The target is a DUF982 domain-containing protein from the Rhizobium/Agrobacterium group, and the sequence shown may be only one domain of it.

Target sequence: MKNVICFPAHRQRIEIKRCAGNLDRLNGEAASRYWREEMRLLAARLSAIGMCEAEVSKQALLFTGAVMEEMQRAYAERAITAE

The site is almost entirely helical, with target Leu26 in a loop. It mixes greasy side chains (target Leu23, Trp35, Met39, Leu61, Met68 and Met71) with charged ones (target Asp24, Glu29, Arg36 and Lys58). The binder is an antibody Fv, with its heavy chain marked H: and its light chain L:. Residues are numbered sequentially along each chain, not by an antibody scheme.

Starting binder: VH: QVQLPESGPRLVKPSETLSLTCSVSGESITKWEYGWTWIRQHPGKGLEWIGNIDLTGSTNYSPSLKTRLTISIDTSKNQFYLRLNSATAADTAVYYCARLLNGFPSFDDDNDEMGVWGQGTTVTVSS VL: DIVMTQSPLSLPVTPGEPASISCRSSQSLSSSSNWTFLDWYLQKPGQSPQLLIYLIKNLDSGVPDRFSGSGSGTYFTLKISRVEAEDVGVYYCMQKSQYPFTFGQGTKVEIK

Co-folded model of the target and the binder:
Amino acid sequence: MKNVICFPAHRQRIEIKRCAGNLDRLNGEAASRYWREEMRLLAARLSAIGMCEAEVSKQALLFTGAVMEEMQRAYAERAITAE
Amino acid sequence: QVQLPESGPRLVKPSETLSLTCSVSGESITKWEYGWTWIRQHPGKGLEWIGNIDLTGSTNYSPSLKTRLTISIDTSKNQFYLRLNSATAADTAVYYCARLLNGFPSFDDDNDEMGVWGQGTTVTVSS
Amino acid sequence: DIVMTQSPLSLPVTPGEPASISCRSSQSLSSSSNWTFLDWYLQKPGQSPQLLIYLIKNLDSGVPDRFSGSGSGTYFTLKISRVEAEDVGVYYCMQKSQYPFTFGQGTKVEIK
């Protein structure tokens, strides 16, 4: 989780796993709406601490990447254990 | 309307550097949902993904080109760039820049285009 | 690298008839339970490629609903319910499941 600062360090991992789990069980428009709202909330938190729009965009990207990595990791582990 | 014109020298001599610019218009290159991508097409052949870059400057490169390849971004100019060192005739191709969806769709506007390509620019590597 | 193999490579069609193109990956593209990053592009003669379908089955903005996509795992299909003259060109699938991203070799659709 490189340079993601949208939460305290330990909560950041918890939030990544929560979002990954939610996205993994949603699809289509429901997943898109869920993720849009999560990114709106993240942007609001970062703006409230004085972060500019450009840096907020970077944080959204980094957080999204971390969530995607977690989804891939969790899926790969399920595939292994299902053998 | 988002447009991605490619520009740069159309003729490159062998061993020199192939350099291209993609100028993004109609939106900010800081939209985080996309990967800013280079793709090429050799004469009479299919499409080859070269690499991409995100707004943080993080890159991914095709392994076959990685040792010669640099992709960079300048968000203040709304541009991203391709540099391919030590050009050979095998690098002769049409080069496209593209804005491709980077992960999950998360837009309010369901009519947003998820993949936008430039018109392409032909680069010939020849003495 | 994930190799994407398209079939057929050449597809002569009669306007008004259905068409089907398949794309097979050398390994599973499933990287999560619900998300598979598989796109379809059309390159019309003399034009740059255009996105038709993303995430297996979602039509990009402005793409007619005679196009549809399906598939999972290693096998994916693009279908045109009734081919029109404007649908001629080369169709490519592309996986964005893992780097490097890779295209199929293309399927040339032309009026016979």

Everything here, structures and outcomes alike, is computed; nothing has been measured. Each step mutates the template, meaning the best design so far, and is compared with it.

Step 1 combines H:L55V + H:S106D + L:N34G. It is a much poorer predicted binder, so the template stands. In the template, H:Leu55 in CDR-H2 packs against target Ser57 and Lys58, H:Ser106 in CDR-H3 sits against target Trp35, and the side chain of L:Asn34 in CDR-L1 hydrogen-bonds to the backbone of target Asp24 and Leu26. The variant's own pose is too uncertain to read. Glycine has no side chain to make those hydrogen bonds, which may contribute.

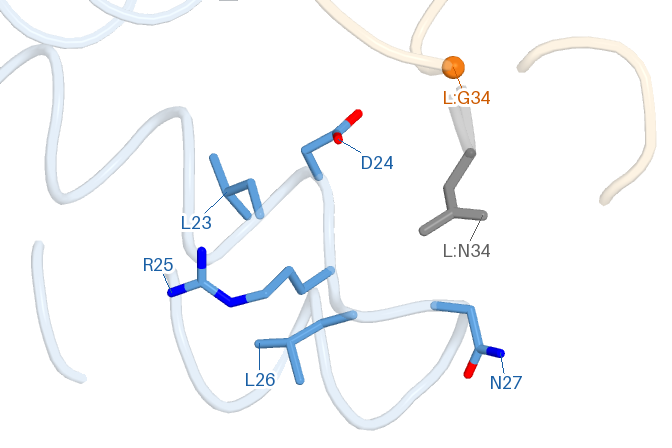
Close-up of L:N34G, with the old side chain gray, the new one orange, and target Leu23, Asp24, Arg25, Leu26 and Asn27 blue. Dashes in these pictures mark polar contacts in a single prediction; the text goes by what most predictions agree on, which may be fewer bonds.

Step 2 tries H:T56L + H:D108E + L:W35I. Predicted binding is far weaker, and the template is kept. H:Thr56 in CDR-H2 rests on target Lys58, and H:Asp108 in CDR-H3 forms a salt bridge with target Arg36. L:Trp35 in CDR-L1 hydrogen-bonds to the backbone of target Leu23 and packs on target Ala31 and Met71. No new contacts can be trusted, but isoleucine cannot replace tryptophan's side-chain hydrogen bond, a plausible part of the loss.

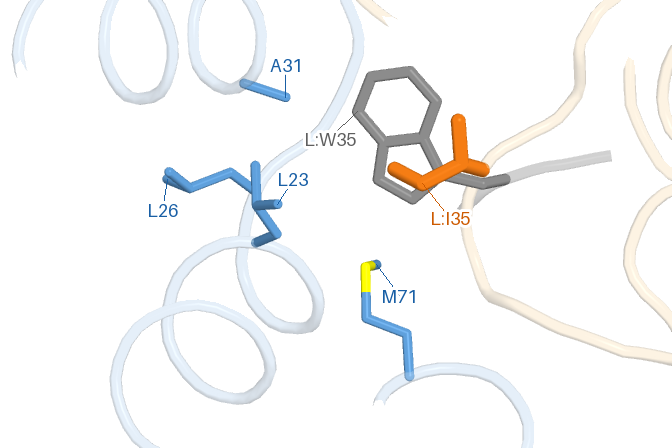
Close-up of L:W35I beside target Leu23, Leu26, Ala31 and Met71.

Step 3 brings in H:L55F + L:S33F + L:N34F. The set is predicted to impair binding severely, and the template does not change. L:Ser33 in CDR-L1 hydrogen-bonds to target Asp24 and Arg78, next to the bonds made by L:Asn34. The model does not settle on a placement for the variant. Phenylalanine side chains cannot form hydrogen bonds of this kind, so both light-chain mutations probably give up polar contacts.

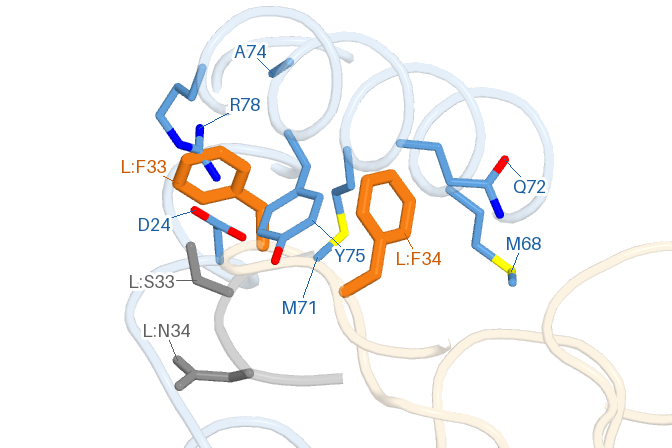
Close-up of L:N34F and L:S33F, laid onto the earlier design's pose, with target Asp24, Met68, Met71, Gln72, Ala74, Tyr75 and Arg78.

Step 4 pairs two heavy-chain mutations with one in the light chain: H:L55Q + H:F107Y + L:S30K. The result is a much poorer predicted binder, and the template stays. H:Phe107 in CDR-H3 only grazes target Ser32 and Arg36, while L:Ser30 in CDR-L1 packs on target Tyr75. The new arrangement is unresolved. Polar glutamine may suit the packing position of H:Leu55 poorly, though the three effects cannot be separated.

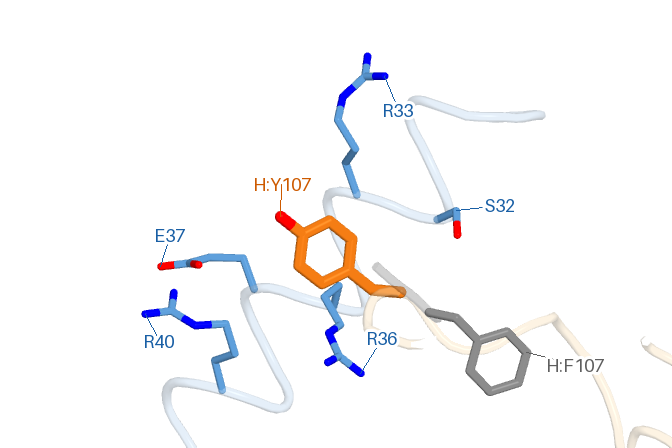
Close-up of H:F107Y, laid onto the earlier design's pose, with target Ser32, Arg33, Arg36, Glu37 and Arg40.

Step 5 tests H:E33Y + L:S30V + L:S33V. Predicted binding is weaker, and the template is retained. H:Glu33 in CDR-H1 has no steady contact with the target, so the known contacts at stake are those of the two serines. The variant's pose is again unreliable. Valine lacks the hydroxyl that lets L:Ser33 hydrogen-bond through its side chain, which may matter here.

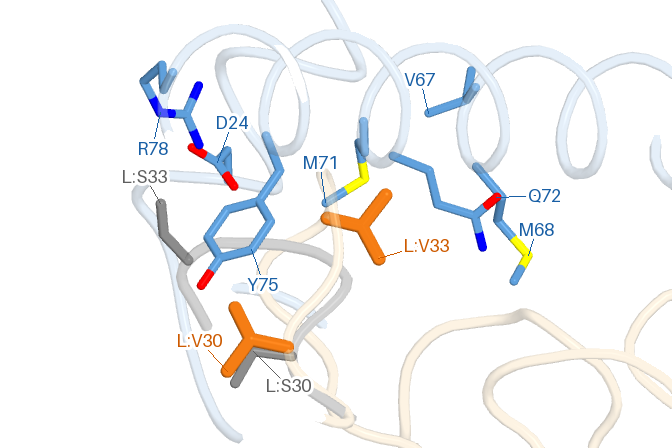
Close-up of L:S33V and L:S30V, laid onto the earlier design's pose, with target Asp24, Val67, Met68, Met71, Gln72, Tyr75 and Arg78.

Step 6 makes a single mutation, H:F107H. Predicted binding is essentially unchanged, and the template carries on as it was. Histidine still brushes target Arg36 but no longer reaches target Ser32, and L:Ser31 loses its packing on target Gln72. The original phenylalanine made only slight contact, so there was probably little to lose.

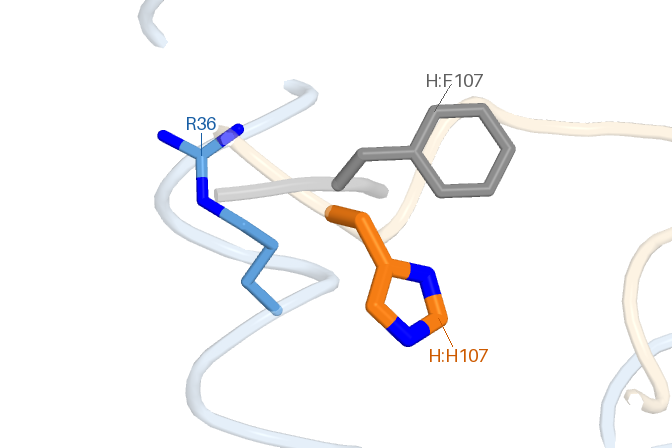
Close-up of H:F107H beside target Arg36.

Step 7 makes only H:P105S, in CDR-H3. It is a poorer predicted binder, and the template remains. Both proline and serine lightly touch target Ser32; the one listed loss is the packing of L:Ser31 on target Gln72. Because that same loss accompanies the neutral H:F107H, the contacts do not explain the drop.

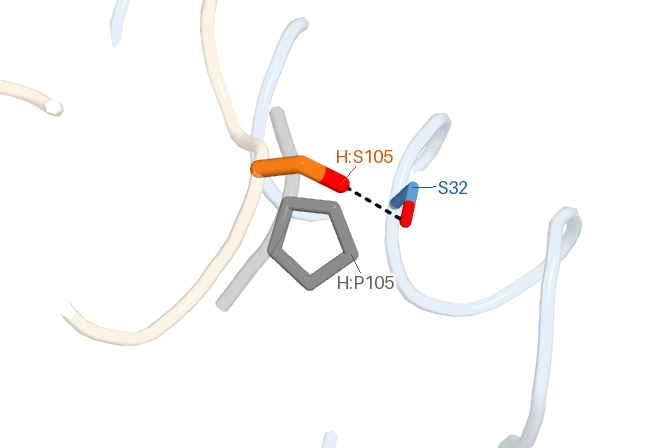
Close-up of H:P105S beside target Ser32.

Step 8 joins H:W32F + H:L55P + L:N34S. It is predicted to impair binding badly, leaving the template in place. H:Trp32 in CDR-H1 covers a broad patch: target Met39, Ser57, Ala60, Leu61 and Thr64. The variant has no dependable pose. Phenylalanine is aromatic but smaller, so it may cover less of that patch; the other two mutations could contribute as well.

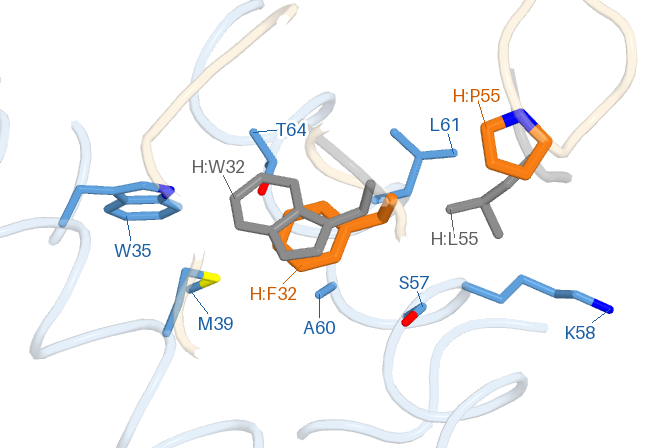
Close-up of H:W32F and H:L55P with target Trp35, Met39, Ser57, Lys58, Ala60, Leu61 and Thr64.

Step 9 introduces H:G35Y + H:G103F + L:N34K. This is a better predicted binder, and it becomes the new template. H:Phe103 in CDR-H3 now packs on target Thr64 and Met68, where glycine only skimmed target Met68. L:Lys34 hydrogen-bonds to the backbone of target Leu23, Asp24 and Leu26, and also packs on target Asp24 and Tyr75. H:Tyr35 in CDR-H1 makes no steady contact. Elsewhere, the backbone of H:Thr30 bonds to target Ser57 and H:Phe107 packs on target Glu29 and Ser32, while a few older contacts disappear. Lysine's positive charge plausibly suits acidic Asp24, but the gain belongs to the set.

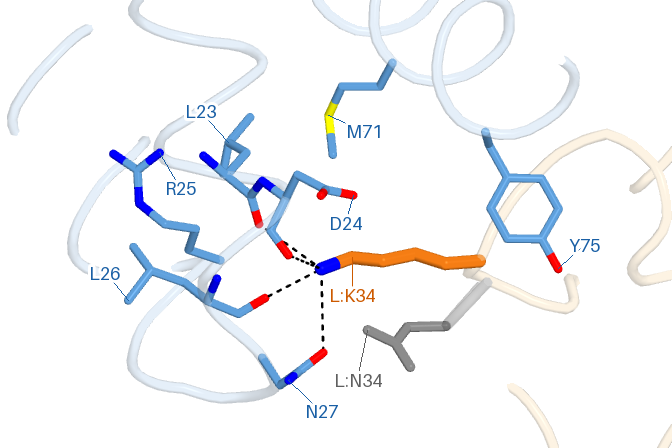
Close-up of L:N34K, with the old binder laid onto the new pose, and target Leu23, Asp24, Arg25, Leu26, Asn27, Met71 and Tyr75.

Step 10 applies H:L55K + H:T56L + H:F103T. Predicted binding is far weaker, and the template holds. H:Leu55 now packs on target Leu61 as well as Ser57 and Lys58, and H:Phe103 is the aromatic residue just gained. The variant cannot be placed confidently. Lysine at H:55 would put a positive charge near target Lys58, a likely source of repulsion.

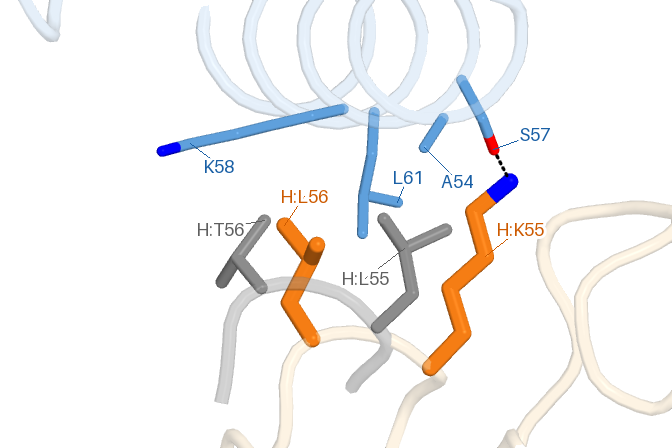
Close-up of H:L55K and H:T56L with target Ala54, Ser57, Lys58 and Leu61.

Step 11 is L:S32V alone, in CDR-L1. It is predicted to improve binding and becomes the template. Serine and valine both make only glancing contact with target Gln72 and Tyr75, so the listed contacts do not account for the gain.

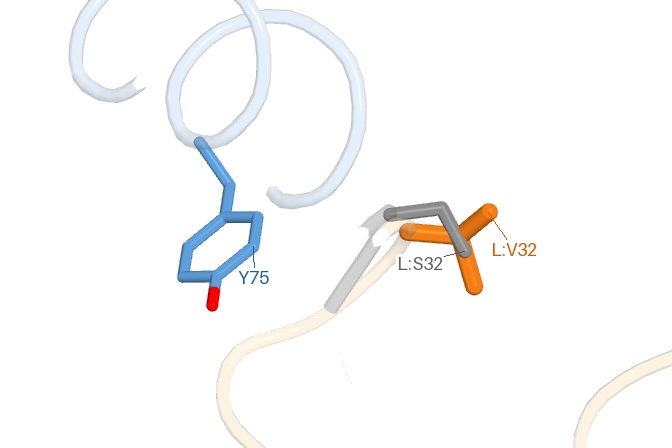
Close-up of L:S32V beside target Tyr75.

Step 12 adds H:S106M + L:S30V + L:S31K. Predicted binding is stronger, and this design is the next template. H:Met106 packs on target Trp35 and Arg36, whereas serine merely touched target Ser32. L:Val30 gives up a backbone hydrogen bond to target Tyr75, and L:Lys31 just brushes target Gln72. Nearby, L:Val32 now packs on target Met71, L:Ser33 on target Tyr75, and L:Lys34 trades target Tyr75 for Met71. Methionine's longer, greasy side chain probably helps at Trp35, though no mutation is isolated.

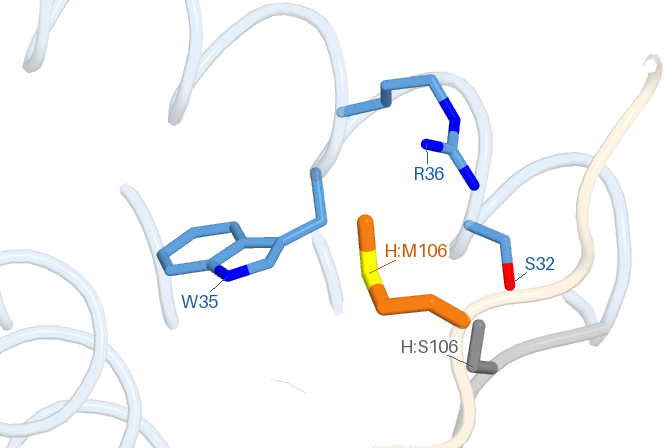
Close-up of H:S106M with target Ser32, Trp35 and Arg36.

Step 13 combines H:M106W + H:F107N + L:S33V. It is a much poorer predicted binder, and the template is unchanged. H:Trp106 keeps target Trp35 and gains target Thr64 but leaves target Arg36. H:Asn107 loses the packing of H:Phe107 on target Gly28, Glu29 and Ser32, keeping only the backbone bond to target Arg36. L:Val33 makes just loose contacts. Small, polar asparagine probably cannot fill the space phenylalanine did.

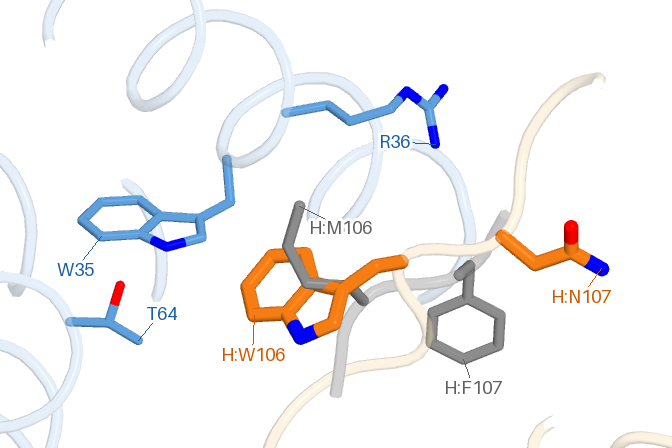
Close-up of H:F107N and H:M106W, with the old binder laid onto the new pose, and target Trp35, Arg36 and Thr64.

Step 14 changes H:F103L + H:F107M + L:K34N. Predicted binding drops sharply, and the template stays put. H:Leu103 packs only on target Thr64, where H:Phe103 also covered target Leu61, Gly65 and Met68. H:Met107 merely grazes target Arg36. L:Asn34 still bonds to the backbone of target Asp24 and Leu26 but loses target Leu23. The smaller, non-aromatic leucine is one plausible cause among several.

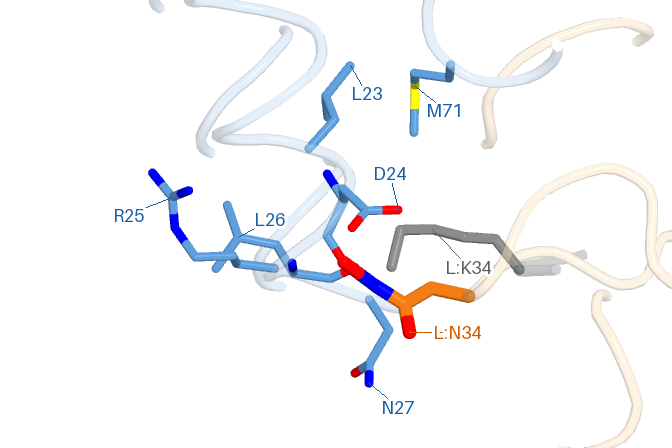
Close-up of L:K34N with target Leu23, Asp24, Arg25, Leu26, Asn27 and Met71.

Step 15 takes H:F103H + H:F107L + L:V32F. The trio is predicted to impair binding strongly, so the template persists. H:His103 hardly meets target Met68, and H:Leu107 just touches target Trp35. L:Phe32 moves from target Met71 to Met68 and gains a backbone bond to target Gln72. New packing by H:Phe104 and H:Met106 does not make up the difference. Histidine is more polar than phenylalanine, which may suit this greasy patch less.

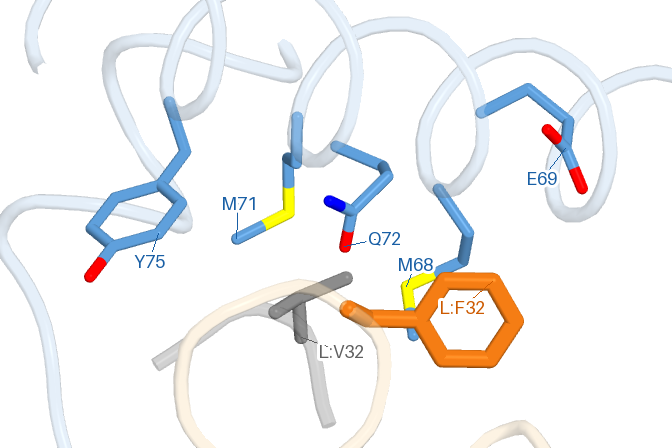
Close-up of L:V32F with target Met68, Glu69, Met71, Gln72 and Tyr75.

Step 16 makes H:P105L by itself. It is a far poorer predicted binder, and the template is not replaced. H:Leu105 packs on target Arg36, but the backbone hydrogen bond from H:Pro105 to target Ser32 is gone, and H:Phe103 loses target Leu61 and Thr64. The bulkier side chain may disturb how the loop sits.

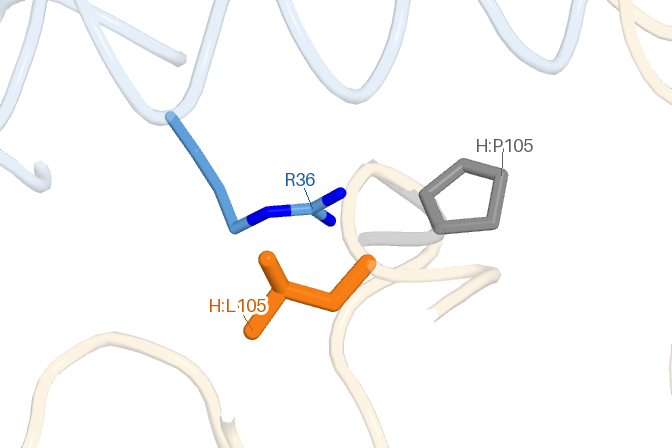
Close-up of H:P105L beside target Arg36.

Step 17 sets H:D54Y + H:F104I + H:D108A. Predicted binding is much weaker, and the template is kept. H:Asp54 in CDR-H2 packs on target Leu61, H:Phe104 in CDR-H3 on target Leu23, Trp35, Thr64 and Met68, and H:Asp108 holds its salt bridge to target Arg36. The variant's pose is not trustworthy. Alanine carries no charge and cannot keep that salt bridge, a probable part of the loss.

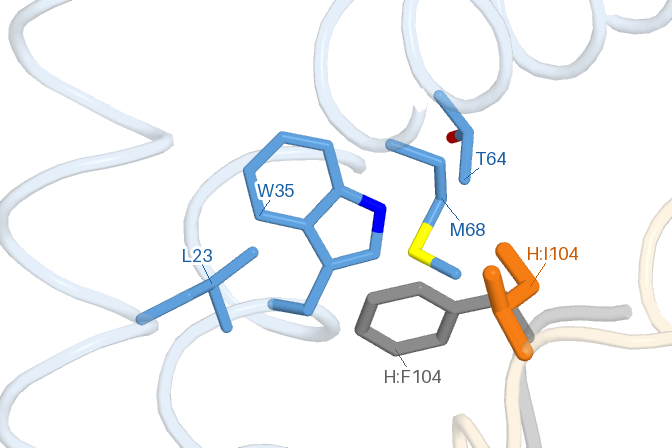
Close-up of H:F104I, laid onto the earlier design's pose, with target Leu23, Trp35, Thr64 and Met68.

The best design overall is therefore the one from step 12, carrying H:G35Y + H:G103F + H:S106M + L:S30V + L:S31K + L:S32V + L:N34K. It is a far better predicted binder than the starting design, with an interface modelled at moderate confidence.

Final binder: VH: QVQLPESGPRLVKPSETLSLTCSVSGESITKWEYYWTWIRQHPGKGLEWIGNIDLTGSTNYSPSLKTRLTISIDTSKNQFYLRLNSATAADTAVYYCARLLNFFPMFDDDNDEMGVWGQGTTVTVSS VL: DIVMTQSPLSLPVTPGEPASISCRSSQSLVKVSKWTFLDWYLQKPGQSPQLLIYLIKNLDSGVPDRFSGSGSGTYFTLKISRVEAEDVGVYYCMQKSQYPFTFGQGTKVEIK

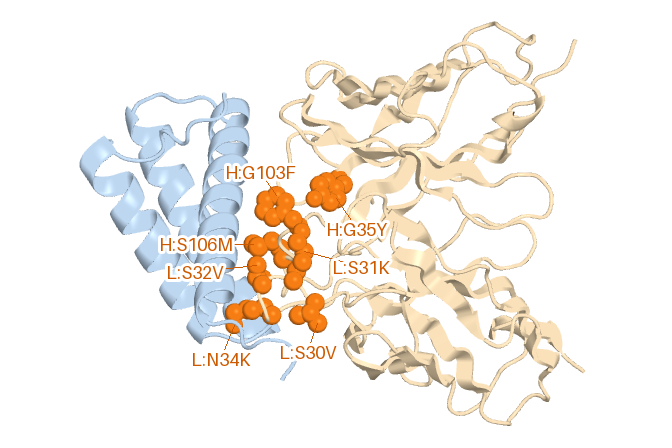
The whole final complex, with the target pale blue, the binder pale orange, and the side chains that differ from the start as orange spheres.

For this target, the predictions favor a greasy, largely aromatic heavy-chain surface framed by a few well-placed polar contacts. H:Trp32, H:Phe103 and H:Phe104 cover the patch around target Trp35, Leu61, Thr64 and Met68. Smaller or more polar replacements there appear only in losing sets, so their separate costs are unknown. H:Leu55 looks best left alone, since valine, phenylalanine, glutamine, proline and lysine all came in sets that lost. At H:106, methionine arrives with a gain, while aspartate and tryptophan arrive with losses.

The clearest single-mutation lessons are to keep H:Pro105, since both serine and leucine weaken predicted binding, and to prefer valine over serine at L:32. H:Phe107 tolerated histidine early on, before it gained its fuller packing; its later replacements all came in losing sets. An acid at H:108 suits target Arg36, and aspartate seems the safer choice, as glutamate and alanine both appeared in failing combinations. On the light chain, the predictions favor a long, hydrogen-bonding lysine at L:34 near target Asp24, with L:Ser33 and L:Trp35 retained. What to avoid is trading these side chains for ones that lose charge, hydrogen bonding or aromatic cover, though most of that advice rests on mutations tested together.